# A nanobody at the tyrosine loop of a DUF402 protein

Let's begin with a tyrosine. It sits on a loop near the start of our target, a DUF402 domain-containing protein from Actinomycetota, and all three CDRs of our starting nanobody meet around it.

Here is the target: MASETVRVVYTKYDGSAHRDYPARRLNEDDLGIWVGVTRGTTSVYHGQPSVEQIPFVLLIPHRAWWTGMFNPPPRTSEVYCDITTPARWEGDTVHIIDLDLDVSRRRDSGLIELRDEDEFEDHRVRFGYPDELVTEARAASRRLLVALGDGTEPFASAYREWLSTVAG

And here is the starting binder: QVQLQESGGGLVQPGGSLRLSCAASGSVSSINRRGWYRQAPGKQREQVATILKNGLTFYADSVKGRFTISRDNAKNTVYLQMNSLKPEDTAVYYCNALQPVRGSGSTESWGQGTQVTVSS

Here is the predicted structure of the unmutated complex.
Amino acid sequence: MASETVRVVYTKYDGSAHRDYPARRLNEDDLGIWVGVTRGTTSVYHGQPSVEQIPFVLLIPHRAWWTGMFNPPPRTSEVYCDITTPARWEGDTVHIIDLDLDVSRRRDSGLIELRDEDEFEDHRVRFGYPDELVTEARAASRRLLVALGDGTEPFASAYREWLSTVAG
Amino acid sequence: QVQLQESGGGLVQPGGSLRLSCAASGSVSSINRRGWYRQAPGKQREQVATILKNGLTFYADSVKGRFTISRDNAKNTVYLQMNSLKPEDTAVYYCNALQPVRGSGSTESWGQGTQVTVSS
Repeated sequence: MASETVRVVYTKYDGSAHRDYPARRLNEDDLGIWVGVTRGTTSVYHGQPSVEQIPFVLLIPHRAWWTGMFNPPPRTSEVYCDITTPARWEGDTVHIIDLDLDVSRRRDSGLIELRDEDEFEDHRVRFGYPDELVTEARAASRRLLVALGDGTEPFASAYREWLSTVAG
Repeated sequence: QVQLQESGGGLVQPGGSLRLSCAASGSVSSINRRGWYRQAPGKQREQVATILKNGLTFYADSVKGRFTISRDNAKNTVYLQMNSLKPEDTAVYYCNALQPVRGSGSTESWGQGTQVTVSS
């Protein structure tokens, strides 16, 4: 039986810490594993702890090159996707390598943006990203730029079921 | 502070096989990437194969289907199985590790290299 509590660990390609937080397992479907983070959860960002003031849900796909964060009001980013390597589970801990690029959708406007291309290019050179990894990261970003706005699930509405379980 | 030691290089006929080994010692728990590079005379060093801490692997196009990177975590050793070797594979092969360091940043560790020569 899978644990109700999981640990979500993002690192950069060189292994340096990025994000680290506990989450509650919500569901598993064909896309991946859904986890929730409630208000009051302590998370670590670049080694700095902070308390989450706004809950969220994260979809950790089984095979895709991204993770999807879904946010309630008042957060302006309704959907925030990090481009990553496919997730790797070790027991109840998931390890995710962040590849710098982000694709997000704004709540009020529906604007979809790709961000941090400069950081991606810097790390590509400095860390020696393999060509295949670069290809996959760019393909995932292009796919998300379309999928966040064209009615593709789970980005259209399916996430709302899970988001309602952590809102509070 | 990781030390890397390659072994397994040598002279082999076209179509033959070799297995390279790279043993790591020192601060190995923080290594996020291990890999093999090669440098032929007069050419730039190129990535050949990479294995990440999470188990993902990547290969240069020129070696896909012929070379396989693998690891034995208990021995802190990474292997490169090289099959169907061609004269174009002749190079010094280096193993490499990437890890973070305190105070923001990262470092690469390199082995001294092992010669692979493919000739009839």

Every structure and binding outcome you'll meet comes from computation, with no experiment behind it. Numbering runs sequentially along each chain, without an antibody scheme.

That tyrosine is target Y13. The site also includes strands carrying R88 and H95, and a helical stretch around E132. Every swap is in the binder, and each variant is built on the running best and compared with it.

## The tyrosine loop and the neighbouring strands

We start with N32H+P100S. In CDR1, N32 hydrogen-bonds to the backbone of target Y13 and touches D14 and G15, while P100 in CDR3 rests against target G15 and S16. This binder is predicted to bind more weakly than the running best, so we keep the starting design. It has no reliable placement, and we can only suspect that a bulkier histidine or a looser CDR3 disturbs the fit.

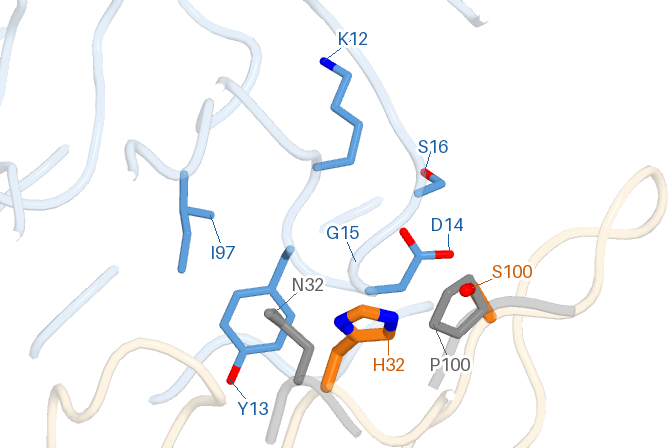
N32H+P100S beside target Y13, D14, G15 and S16, with old side chains gray, new ones orange and target residues blue. The close-ups each come from a single predicted structure, whose polar contacts are dashed; the description keeps to bonds found in a majority of the models.

Now K53D+N54F, in CDR2. K53 has no lasting target contact, while N54 hydrogen-bonds to target T85 and lies against R88, bonding to it through its own backbone. The pair improves predicted binding and becomes the running best. F54 gives up T85, keeps R88 and reaches target E90 and H95. D53 stays uninvolved, and N32 loses its bond to Y13. A broad ring covering those strand side chains plausibly explains the gain, though the swaps aren't separated.

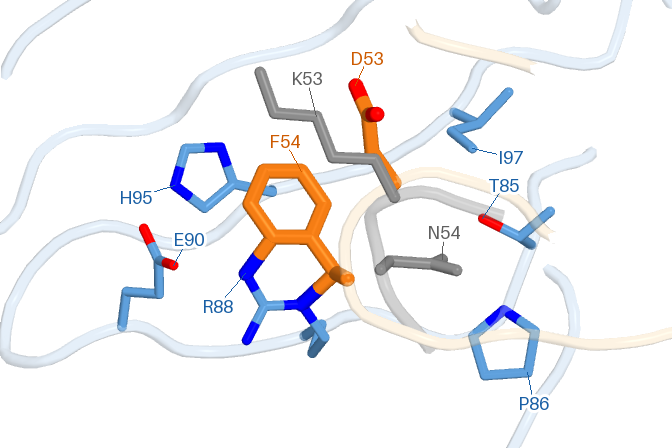
K53D+N54F near target T85, R88, E90 and H95.

Next is F54L+P100V. F54 covers target R88, E90 and H95, and P100 now sits against target D14 and S16. This variant probably binds far worse, by the prediction, and has no dependable position on the target. Both replacements are hydrophobic, so the rings' shapes may matter more than greasiness.

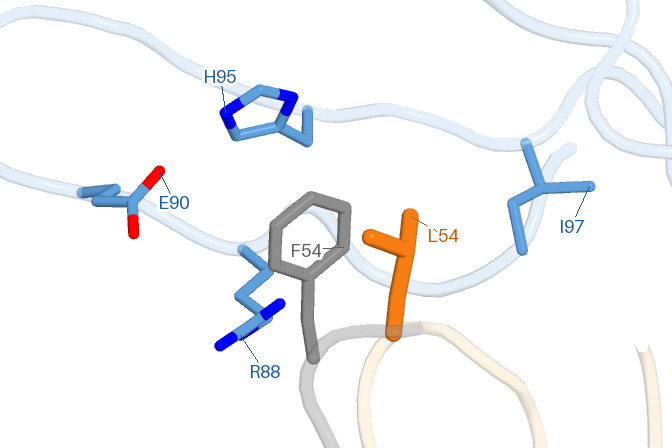
F54L near target R88, E90, H95 and I97.

F54N+P100S changes the same strand and loop contacts, this time to polar residues. Per the model, it probably impairs recognition severely. With no trustworthy complex to inspect, the lost aromatic surface and the lost proline rigidity are both suspects.

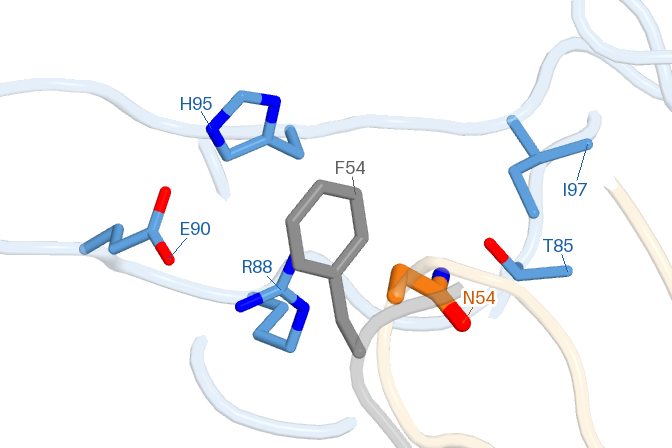
F54N near target T85, R88, E90 and H95.

## CDR3 at the target's aspartate

Take G105H+S106W. G105 only grazes target D14, and S106 rests against it. This variant is predicted to bind far less avidly than the running best. Its placement is unresolved, but large rings may crowd a turn that accommodates small residues.

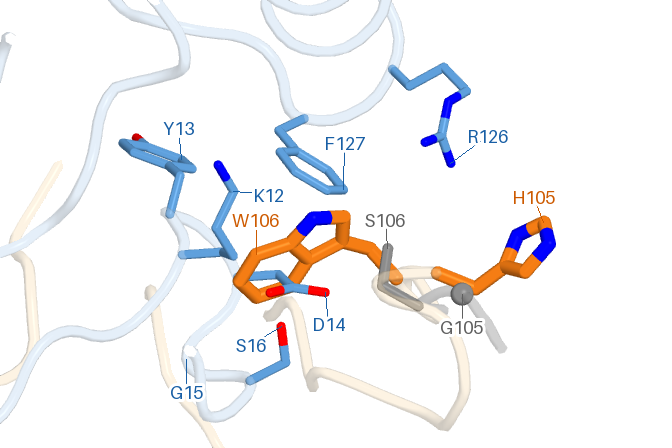
G105H+S106W laid onto the earlier design's pose, near target Y13, D14 and F127.

In L98S+S106K, we replace the leucine touching target Y13, D14 and F127, along with the serine beside D14. With these swaps in place, predicted binding falls steeply, and no clear arrangement emerges. You might expect lysine to suit an aspartate, but any such benefit may be outweighed by its length or by losing leucine between the aromatics.

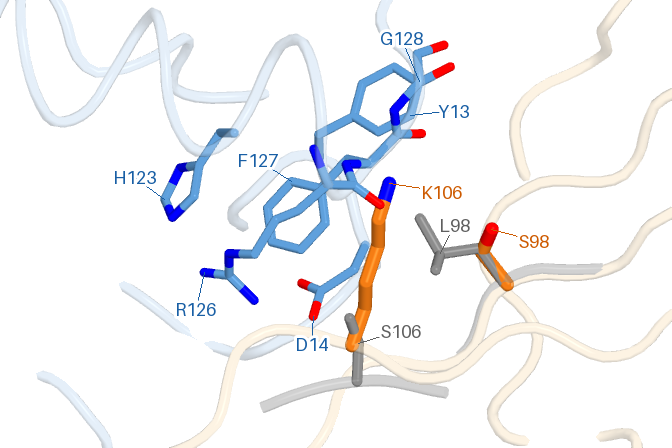
L98S+S106K laid onto the earlier design's pose, near target Y13, D14 and F127.

Then comes P100S+S106T, where both original residues touch target D14 and the proline also meets S16. This binder is expected to bind much more weakly than the running best, and its position is uncertain. Threonine adds only a methyl group, which points suspicion toward losing proline's backbone restraint, without proving it.

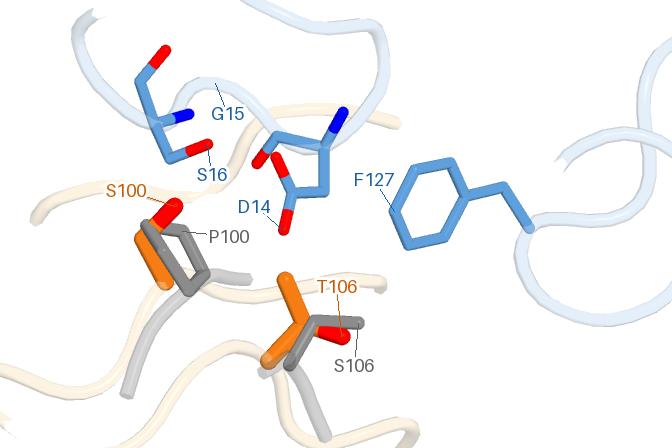
P100S+S106T laid onto the earlier design's pose, near target D14, G15 and S16.

## CDR2 between helix and strands

Consider F58H+P100I. Binder F58 nestles among target W65, P130, E132 and L133, while P100 meets the tyrosine loop. The pair sharply weakens predicted binding and leaves no credible docking. Histidine may be too polar for this largely hydrophobic patch, and isoleucine cannot constrain the backbone as proline does.

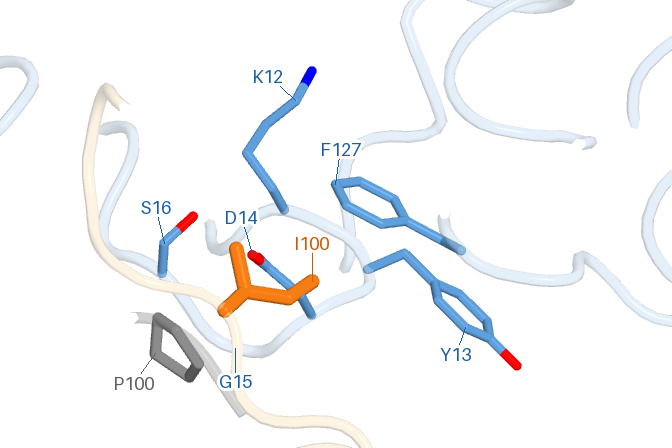
P100I laid onto the earlier design's pose, near target D14, G15 and S16.

F58V+G105K changes that same phenylalanine and the glycine grazing target D14. The modelled variant binds far worse, probably, and again lacks a reliable placement. Valine may be too short to span the patch, or the turn may need glycine's flexibility.

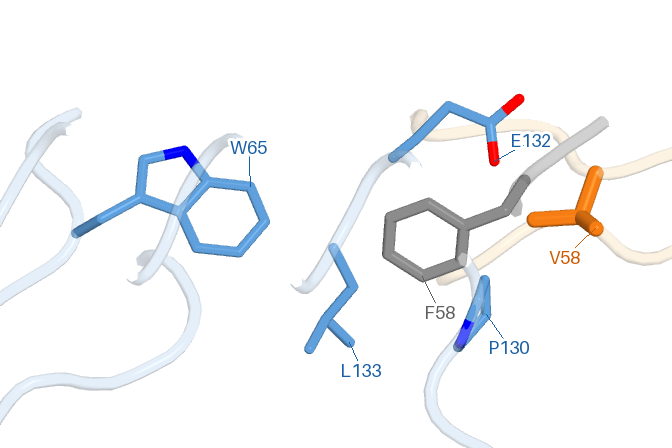
F58V near target W65, P130, E132 and L133.

Now T50A+F54I. T50 leans on target P130, and F54 covers R88, E90 and H95. Per the model, this probably impairs recognition, so the K53D+N54F design stays. Here we can inspect the contacts: A50 only brushes P130, while I54 keeps R88 and finds target I97 but loses E90 and H95. Thinner coverage at either position could explain the decline.

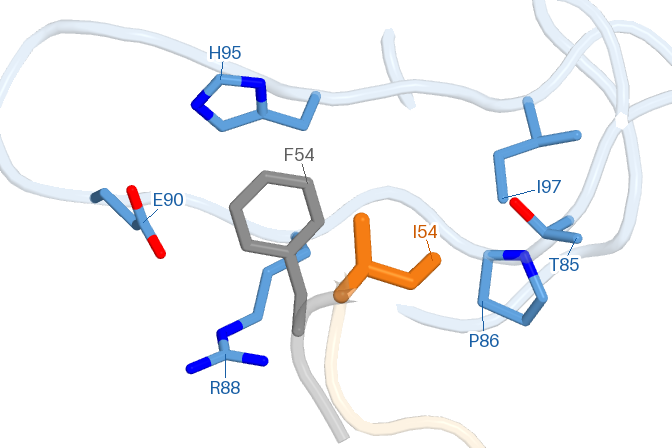
F54I near target R88, E90, H95 and I97.

## The residues around Y13

Next, R33K+D53K. R33 in CDR1 lies against target Y13, and D53, which returns to its original lysine, has no persistent contact. This variant is predicted to bind more avidly than the running best, and we carry it forward.

K33 still meets Y13, and K53 stays uninvolved. Elsewhere, binder N32 regains its bond to the Y13 backbone and the backbone of binder Y59 bonds to target E132, while L52 loses target I97 and P100 loses D14. The binder may seat itself better, but the swapped residues' own contacts don't explain the gain.

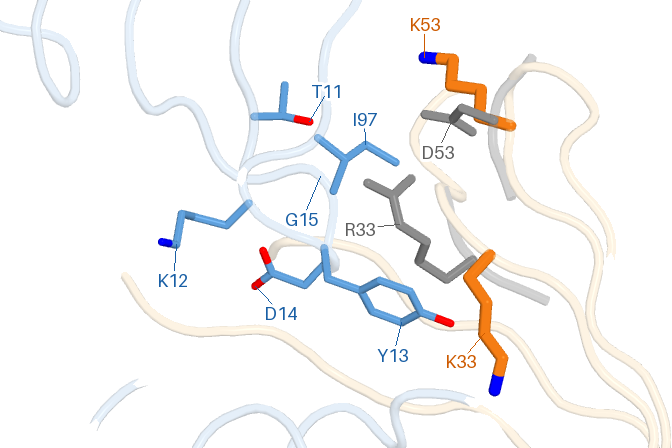
R33K+D53K near target K12, Y13, D14 and I97.

We turn to L98F+Q99G. L98 touches target Y13, D14 and F127, and Q99 just skims D14. With this pair in place, computed binding drops sharply, with no dependable complex. Phenylalanine may overfill the space, or glycine may loosen CDR3.

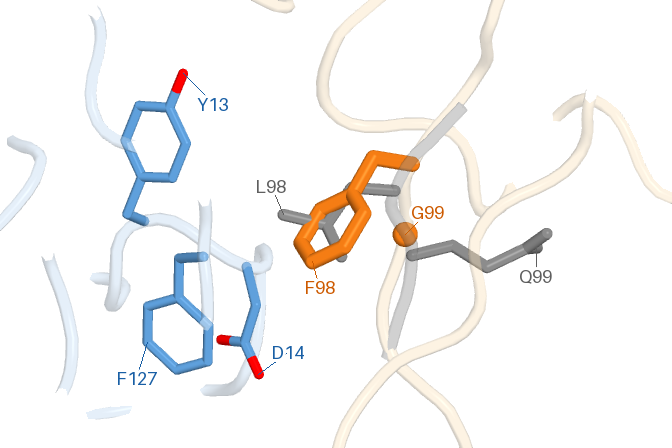
L98F+Q99G near target Y13, D14 and F127.

N32Y+L56Y replaces the asparagine bonded to the backbone of target Y13 and the leucine against target T85. This binder is predicted to bind far more weakly than the running best. Its placement is unclear, though tyrosine seems unlikely to reproduce asparagine's short reach, and either ring could crowd the surface.

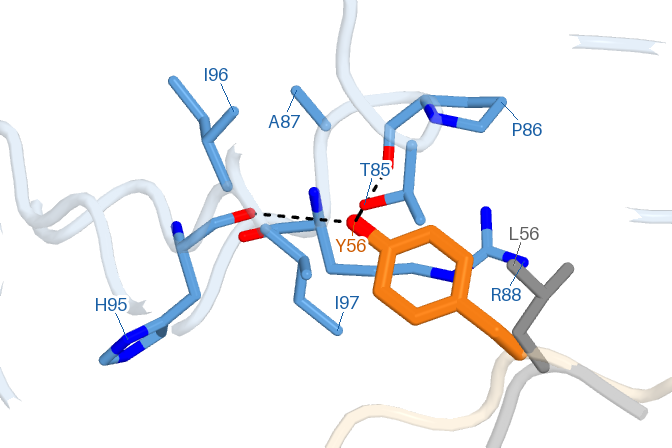
L56Y near target T85, P86, R88 and I97.

## CDR2 and CDR3 across the site

F54N+P100S returns, now on the design carrying K33 and K53. F54 covers target R88, E90 and H95, and P100 touches G15 and S16. The pair greatly weakens predicted binding. N54 holds only R88, and binder Y59 loses its bond to target E132. S100 contacts target D14 and S16, gaining a backbone-to-backbone hydrogen bond with D14. That new bond apparently cannot make up for what is lost.

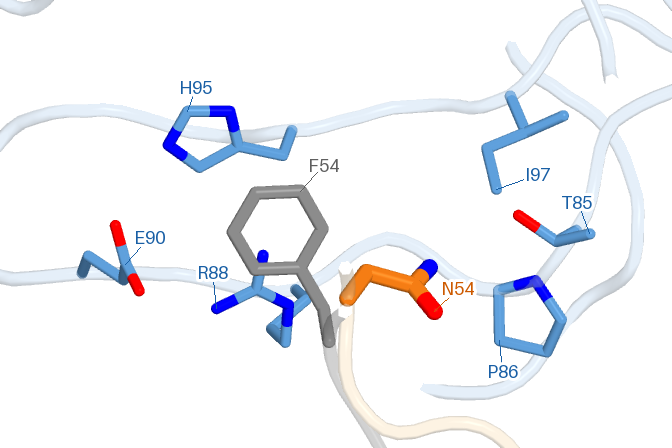
F54N near target T85, R88, E90 and H95.

In F58I+Y59R, we change the ring on the target's W65 patch and its neighbour, whose backbone bonds to target E132. The prediction is that this variant probably binds far worse, with no settled position. Arginine could in principle keep a backbone bond, so isoleucine's different shape is a reasonable suspect, though either swap could be responsible.

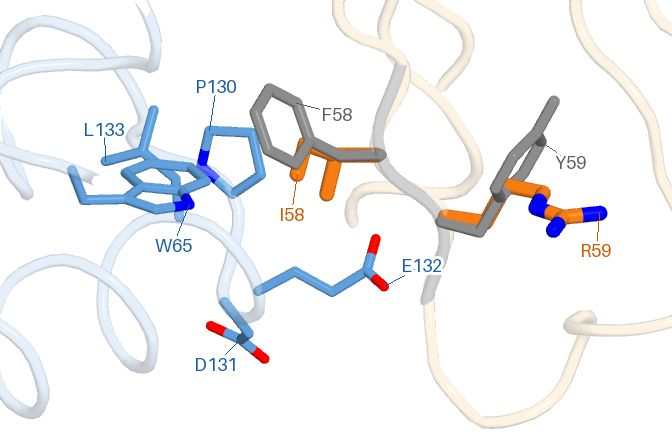
F58I+Y59R laid onto the earlier design's pose, near target W65, P130, E132 and L133.

F58L+S106Y alters the same ring and a serine that now hydrogen-bonds to target D14. Per the model, recognition probably suffers badly, and no firm arrangement appears. Leucine lacks a flat face, and tyrosine's hydroxyl may sit too far out to replace serine's.

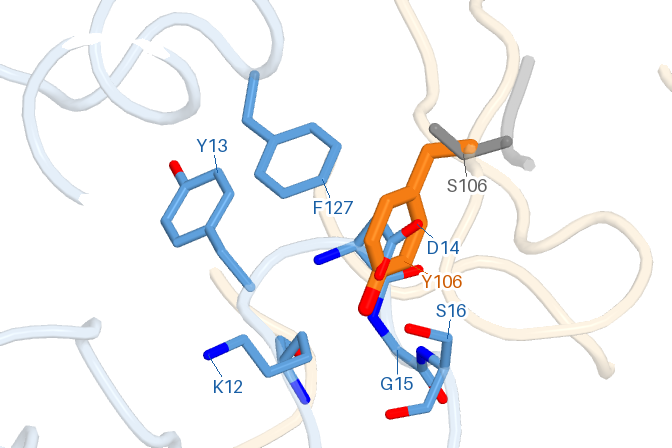
S106Y laid onto the earlier design's pose, near target Y13, D14 and F127.

Now F58Y+P100M, changing the contacts with the target's W65 patch and with its G15 and S16. This variant is expected to bind far less avidly than the running best, and cannot be placed reliably. The added hydroxyl may fit poorly, but proline is also gone, so we cannot single out the tyrosine.

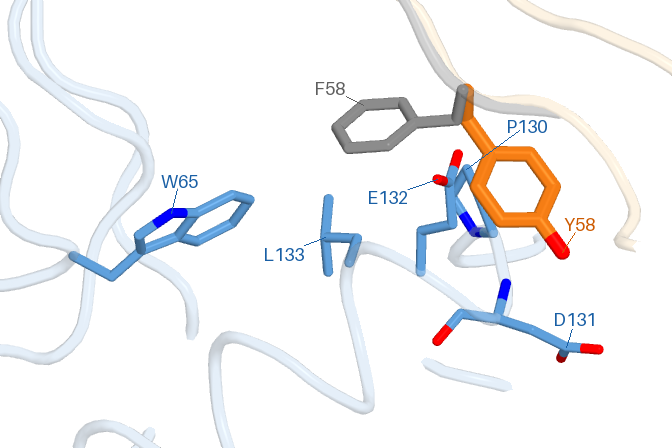
F58Y laid onto the earlier design's pose, near target W65, P130, E132 and L133.

## What this target wants

The best design overall is the one reached with R33K+D53K: QVQLQESGGGLVQPGGSLRLSCAASGSVSSINKRGWYRQAPGKQREQVATILKFGLTFYADSVKGRFTISRDNAKNTVYLQMNSLKPEDTAVYYCNALQPVRGSGSTESWGQGTQVTVSS

Because position 53 goes back to lysine, it differs from the start only by R33K+N54F. It is predicted to bind far better than the start, with a confidently modelled interface.

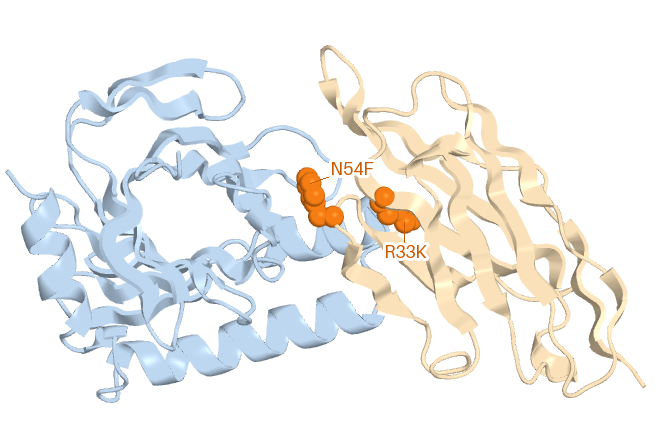
The whole final complex, with the target pale blue, the binder pale orange and the changed side chains, R33K+N54F, as orange spheres.

The predictions favor phenylalanine at binder 54, across target R88, E90 and H95, and at binder 58, against W65, P130, E132 and L133. Around target Y13, they favor binder K33, leucines at 52 and 98, and a compact N32 bonding to the backbone. In CDR3, they favor a rigid P100 and a small S106 whose hydroxyl reaches target D14.

Supporting contacts come from binder T50 on target P130, L56 on T85, Q47 bonding to the G128 backbone, and the Y59 backbone and a K64 salt bridge at E132.

The predictions discourage replacing either phenylalanine, removing the proline, or adding bulk at 32, 105 and 106. Because every variant pairs its swaps, take these as preferences inferred from combinations.